User: The target is a MATH domain-containing protein from Bilateria, possibly just one domain of it.

Target sequence: STNYTGVMTWIIQNYQRHKREAESGRVLSIYSQPFYTSRYGYKMCARIYPNGDGMGKGTHMSLFFVVMKGEYDALLPWPFRQKVTLMLLDQGVDRRHLSDTFRPDPTSSSFKQPTSDMNIASGCPLFVAHSVIKGSSYVKEDTIYIRIHVDTSDICDG

Starting minibinder sequence: NLEEKKKILKQLLYDLYAELREYKAGRGGTKEVKAALAAYVDYGKKEGVEPNKEEVELMMRFVRKVIKETKNEKDKKDLKEVLDTLSKL

Predicted starting complex, target first:
């Protein structure tokens, strides 16, 4: 079923296999299921590169979000200006989640009203270093939890 | 405060990264790449926030890769200017 809450938690099982597939070049990245920021909001998804993308390749996990062509785009303000928080959840007792908050640049093509299924991905090519992942509790039972939170406090219910 | 400004600067670097990736994929131009670089540099100067040198070095590595893969001579010149600007940070 479709998520309309603006908070998407993405459970990625078989983390080591995805990492190996990315290292080999077979499957560089994985997309989450789409979600909406609200019932009549923007359509979005996440995209993760376990072995990194571009400047982060080989050293970092890269984490991105994508503004997608959505059913309600004609009702929404453009460019997309919503603050987006990208998180890797700490599964340890301390719950010290990694997060980056991204404020969209209104001049970026990533945030214009989509003309194809997906806009240019935006986010963090250096989201978390592999060395940090190895020394921490982000991976437990070969599973990681990614959370995307989109701030919708300034959007009219439409 | 300084920590919030550092986060904004980092996001501007990530915007530059996104434009380079889209250029490489054939969906964007070097004009957008130059604009993103300018935003990154201008914000750092205006707000007195030092660029993170490790991040700049990783970005330069990526730009060099894009230059090697670029066949259009005008675009290659533009990307070399991007690299030159980064090297002076």
């Amino acid at each position: 079923s479709t998520n309309y809450t603006g908070v998407m938690t993405w459970i990625i099982q078989n983390y080591q296999r995805h990492k190996r597939e990315a290292e080999s070049g077979r499957v560089l990245s994985i997309y989450s299921q789409p979600f909406y920021t609200s019932r009549y909001g923007y359509k979005m998804c996440a995209r993760i590169y376990p072995n990194g993308d571009g400047m982060g390749k080989g050293t970092h996990m890269s984490l991105f979000f994508v503004v997608m062509k959505g059913e309600y785009d004609a009702l929404l303000p453009w460019p997309f200006r919503q603050k987006v928080t990208l998180m890797l959840l700490d599964q340890g007792v301390d719950r010290r989640h990694l997060s980056d908050t991204f404020r969209p640049d209104p001049t970026s093509s990533s945030f214009k009203q989509p003309t194809s299924d997906m806009n240019i991905a935006s986010g963090c090519p250096l989201f978390v270093a592999h060395s940090v992942i190895k020394g921490s509790s982000y991976v437990k039972e070969d599973t990681i939890y990614i959370r995307i939170h989109v701030d919708t406090s300034d959007i009219c219910d439409g | 405060n300084l920590e919030e400004k550092k986060k904004i600067l980092k996001q501007l670097l990530y915007d530059l990264y996104a434009e380079l990736r889209e250029y490489k994929a054939g969906r964007g131009g070097t004009k957008e790449v130059k604009a993103a670089l300018a935003a990154y540099v201008d914000y750092g100067k205006k707000e007195g926030v030092e660029p993170n040198k490790e991040e700049v070095e990783l970005m330069m590595r990526f730009v060099r890769k894009v230059i090697k893969e670029t066949k259009n001579e005008k675009d290659k010149k533009d990307l070399k200017e991007v690299l030159d600007t980064l090297s002076k940070l």

Model: All structures and binding effects here are computed, and only experiments could confirm them.

User: What happens when the binder's Glu22 is changed to Val?

Model: Predicted affinity decreases sharply. Glu22, in helix 1, rests against the target's Ile120, while the valine mutant cannot be placed on the target reliably. A short, branched hydrophobic side chain may lack the reach or polarity this spot needs, but there are no dependable new contacts to check that against. The starting design remains the current lead.

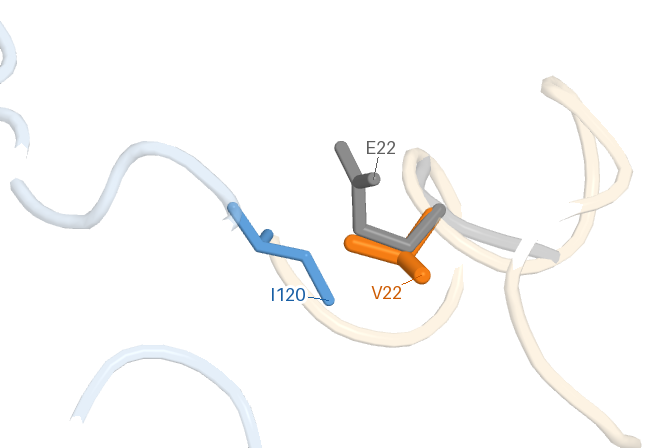
Glu22 to Val, overlaid on the earlier design's pose, with the old side chain gray, the new one orange and target Ile120 blue. The close-ups each come from a single predicted structure, whose polar contacts are dashed; the text follows the consensus of the predictions, so the two can differ.

User: What about Arg21 to Met?

Model: This mutant is a poorer predicted binder and is dropped. Arg21, in helix 1, forms a salt bridge with target Asp53, despite lying near the target's positive Arg47. Methionine only grazes Asp53, and the binder's Tyr17 loses its hydrogen bonds to the backbone of target Asp53 and Gly54. The site seems to prefer a positive side chain that can donate hydrogen bonds.

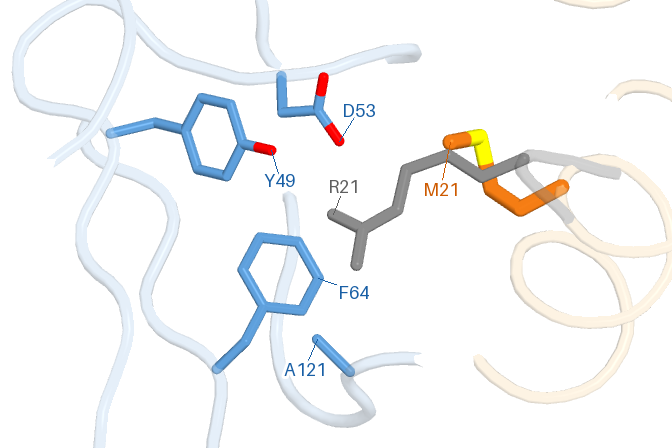
Arg21 to Met, with target Tyr49, Asp53, Phe64 and Ala121.

User: And Ala39 to Lys?

Model: The modelled interaction gets stronger, making this mutant the current lead. Ala39, in helix 2, has no consistent contact with the target, whereas lysine reaches Asp105 in a target loop and forms a salt bridge. That charge pairing is a likely reason for the gain. The binder's Arg61 also picks up a hydrogen bond to the backbone of target Lys57.

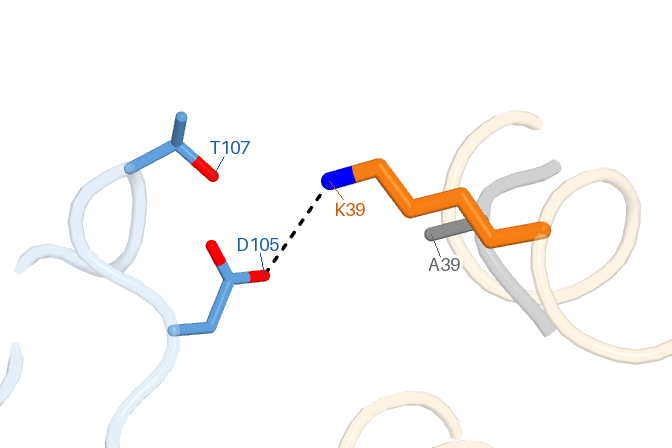
Ala39 to Lys, with target Asp105 and Thr107.

User: How does Glu55 to Asp fare?

Model: Predicted affinity is about the same, so Glu55 stays. Either acid at this helix 3 position lies against target Leu126. Elsewhere, binder Tyr14 gains a hydrogen bond to that leucine's backbone, but binder Lys10 loses a salt bridge with target Asp100, and binder Glu19 comes near the similarly charged target Asp105. These shifts may offset each other.

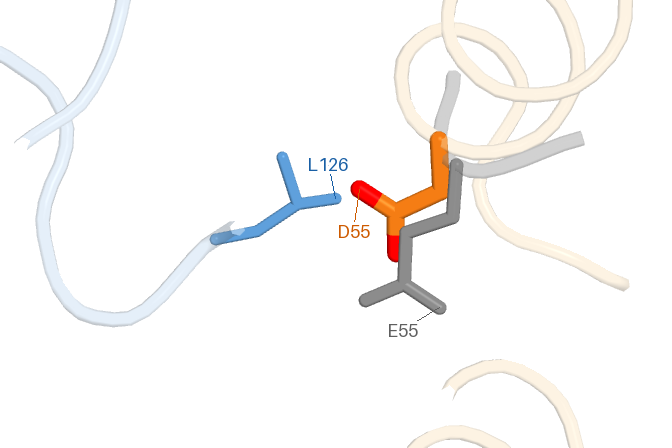
Glu55 to Asp, with target Leu126.

User: What does Gln11 to Asn do?

Model: It is expected to make little difference, and it is not kept. Gln11, in helix 1, sits against Phe102 on a target strand. Asparagine preserves that contact and hydrogen bonds to the backbone of target Thr101, so the shorter amide appears to be an adequate substitute.

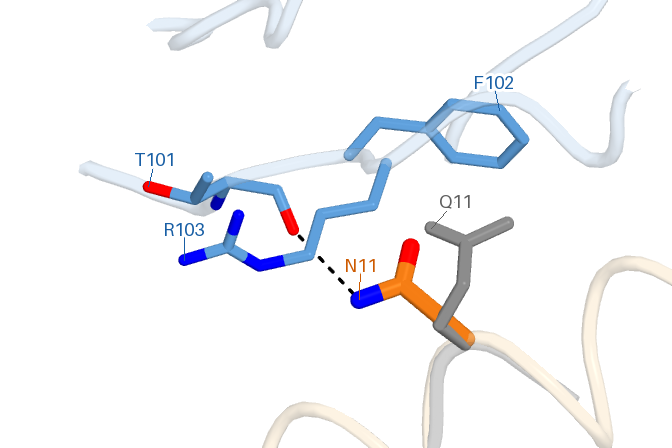
Gln11 to Asn, with target Thr101, Phe102 and Arg103.

User: What if Arg27 is changed to Glu?

Model: Predicted affinity increases, and Glu27 joins Lys39 in the current lead. This binder loop residue touches target Ile120 both before and after, so its own contact does not explain the gain. Elsewhere, binder Glu22 gains a hydrogen bond to target Ser108, and binder Tyr14 gains one to the backbone of target Leu126. Against that, binder Lys10 loses its salt bridge with target Asp100, and binder Glu19 approaches target Asp105. Removing the arginine may help the neighbouring side chains settle.

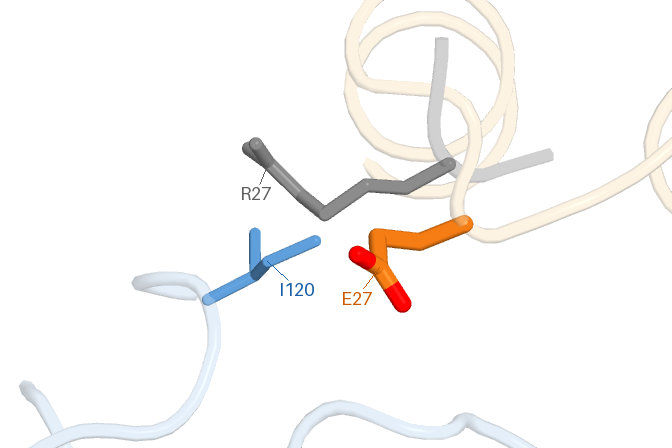
Arg27 to Glu, with target Ile120.

User: How about Tyr17 to Asp?

Model: The mutant is a better predicted binder and becomes the current lead. Tyr17, in helix 1, lies against the target's Gly54, Met55, Phe64 and Pro125, and hydrogen bonds to Asp53 and to the backbone of Asp53 and Gly54. Aspartate still touches Met55 and Pro125, and hydrogen bonds to the Met55 backbone instead.

Its neighbours adjust. Binder Tyr14 now meets target Met55 but loses its hydrogen bond to Leu126. Binder Arg21 moves onto target Phe64, giving up the Asp53 salt bridge while escaping the like charge of Arg47. Plausibly, a small hydrogen bond acceptor suits this loop's backbone and leaves room for other residues to pack.

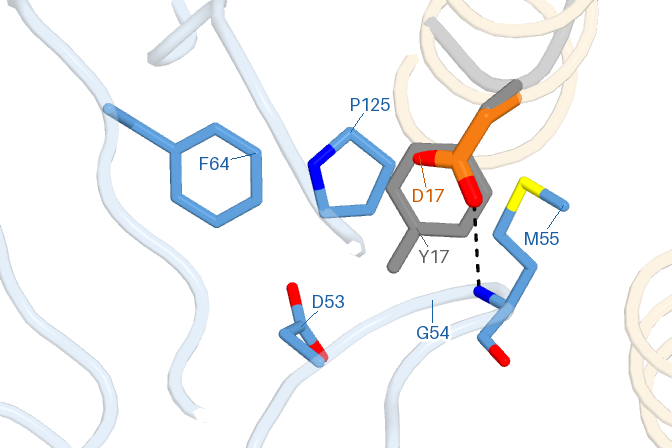
Tyr17 to Asp, with target Asp53, Gly54, Met55, Phe64 and Pro125.

User: What comes of Lys65 to Arg?

Model: The modelled interaction holds steady, and Lys65 is retained. In helix 3, this lysine sits near the target's Lys57, another positive charge. Arginine leans on Lys57 and hydrogen bonds to the backbone of target Gly54. It is still positive, which may limit the value of those contacts.

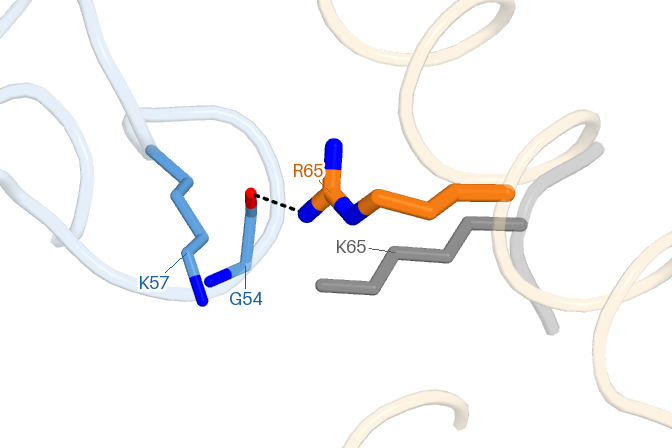
Lys65 to Arg, with target Gly54 and Lys57.

User: And Tyr14 to Val?

Model: That mutation is expected to hurt, so the current lead keeps Tyr14. From helix 1, the tyrosine spreads across the target's Met55, Cys124, Pro125 and Leu126, of which valine reaches only Pro125. Binder Gln11 also loses its hydrogen bond to the backbone of target Arg103, and binder Lys39 its salt bridge with target Asp105. The large ring probably both covers this hydrophobic patch and helps seat the binder.

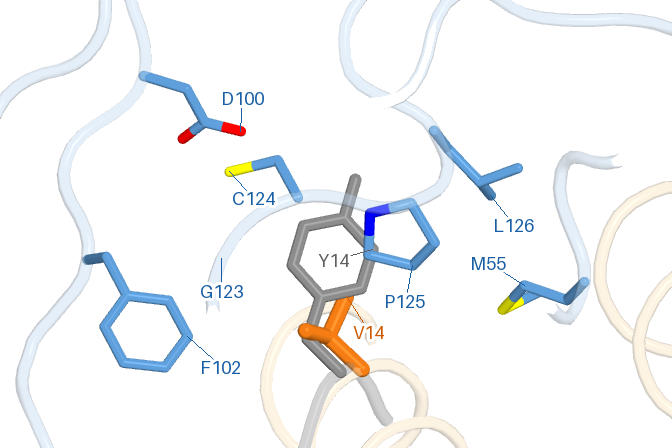
Tyr14 to Val, with target residues including Met55, Cys124, Pro125 and Leu126.

User: What is the effect of Glu19 to Asp?

Model: Predicted affinity hardly moves, and the mutation is set aside. Glu19, in helix 1, lies near the negative target Asp105, while the shorter aspartate has no lasting target contact. Any repulsion it relieves seems to be minor.

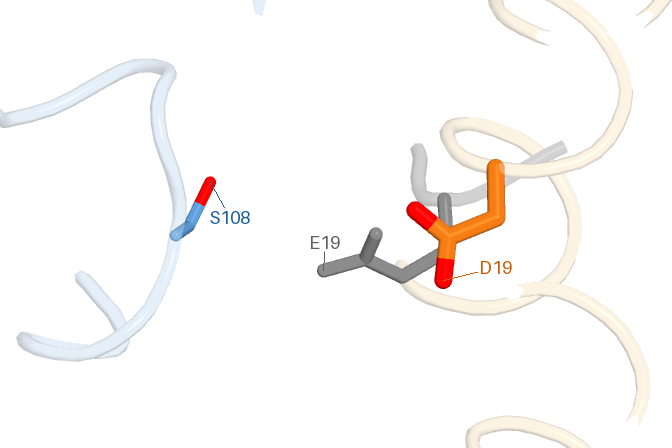
Glu19 to Asp, with target Ser108.

User: How does Asp15 to Leu compare?

Model: It is a comparable predicted binder, so Asp15 stays. This helix 1 aspartate is also close to target Asp105, and leucine replaces the pairing of like charges with a packing contact. A hydrophobic side chain is an indifferent partner for a carboxylate, which may be why no benefit appears.

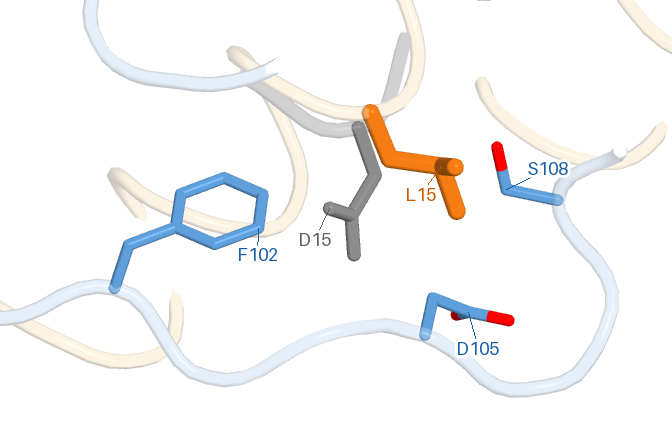
Asp15 to Leu, with target Phe102, Asp105 and Ser108.

User: What about Lys71 to Glu?

Model: The charge reversal is expected neither to help nor to hurt, and it is not carried forward. Position 71 is in a binder loop where neither side chain consistently meets the target, which fits the lack of an effect.

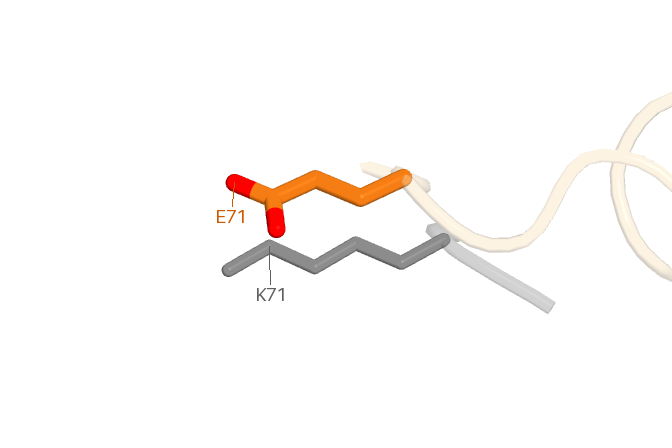
Lys71 to Glu, with no target residue near enough to be drawn.

User: What happens with Glu27 to Met?

Model: The modelled interaction is about as strong as before, and Glu27 remains. Methionine rests on target Ile120 just as glutamate does. Since an uncharged residue serves equally well in this loop, the earlier gain probably owes more to losing arginine than to adding a negative charge.

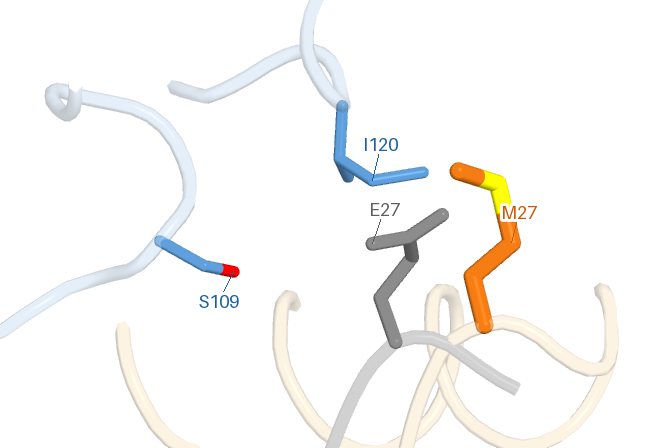
Glu27 to Met, with target Ser109 and Ile120.

User: And Arg21 to Lys?

Model: Predicted affinity is essentially unchanged, so Arg21 stays. In the current lead, arginine lies against target Gly54 and Phe64 and hydrogen bonds to the backbone of target Ala121. Lysine keeps the Gly54 contact and forms a salt bridge with target Asp53, while binder Glu22 loses a hydrogen bond to target Ser109. Taken with the methionine mutant, this suggests that a long, positive side chain matters more than its exact partners.

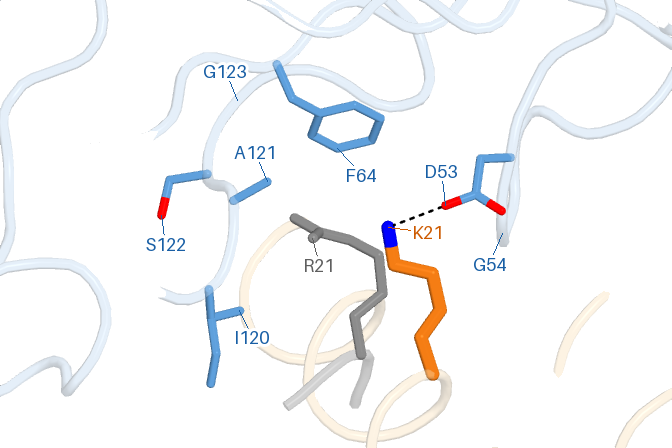
Arg21 to Lys, with target residues including Asp53, Gly54, Phe64 and Ala121.

User: What does Met59 to Gln do?

Model: It leaves predicted affinity roughly level and is not adopted. Both side chains reach from helix 3 to target Met55, and in the mutant, binder Asp17 also touches target Gly54. Glutamine's similar length appears sufficient to maintain the contact, despite its polarity.

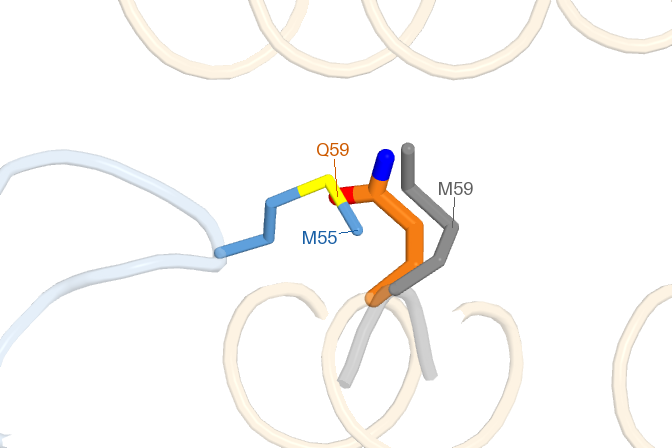
Met59 to Gln, with target Met55.

User: Which design comes out best overall?

Model: The current lead, carrying Ala39 to Lys, Arg27 to Glu and Tyr17 to Asp. It is a far better predicted binder than the starting design, and its interface is modelled with confidence.

Final sequence: NLEEKKKILKQLLYDLDAELREYKAGEGGTKEVKAALAKYVDYGKKEGVEPNKEEVELMMRFVRKVIKETKNEKDKKDLKEVLDTLSKL

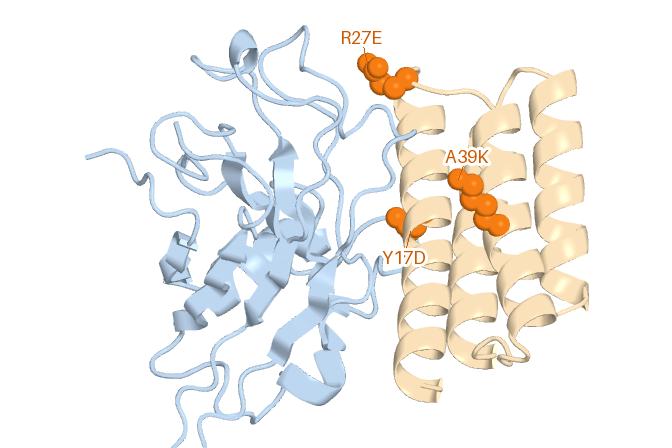
The whole final complex, with the target pale blue, the binder pale orange and the side chains that differ from the start as orange spheres.

User: What does this target want from a binder?

Model: The predictions favor an interface built on the binder's helix 1. They favor a large ring at position 14 over the target's Met55, Cys124, Pro125 and Leu126, a small acceptor such as aspartate at 17 for the target's Met55 backbone, and arginine or lysine at 21. Glutamate suits 22, where in the final design it touches target Ile120 and hydrogen bonds to Ser108, Ser109 and Ser110. Either amide serves at 11, against target Phe102.

Beyond that helix, they favor lysine at binder position 39, paired with target Asp105, and glutamate or methionine at 27. The binder's Leu58, Met59, Arg61 and Phe62 add helix 3 contacts around target Met55 and Leu126, though of these only 59 is varied.

The choices predicted to be poorer are valine at 14 and especially at 22, methionine at 21, tyrosine at 17, arginine at 27 and alanine at 39. The mutations tried at 15, 19, 55, 59, 65 and 71 change little, so an added contact or a relieved like charge should not be expected to strengthen binding by itself.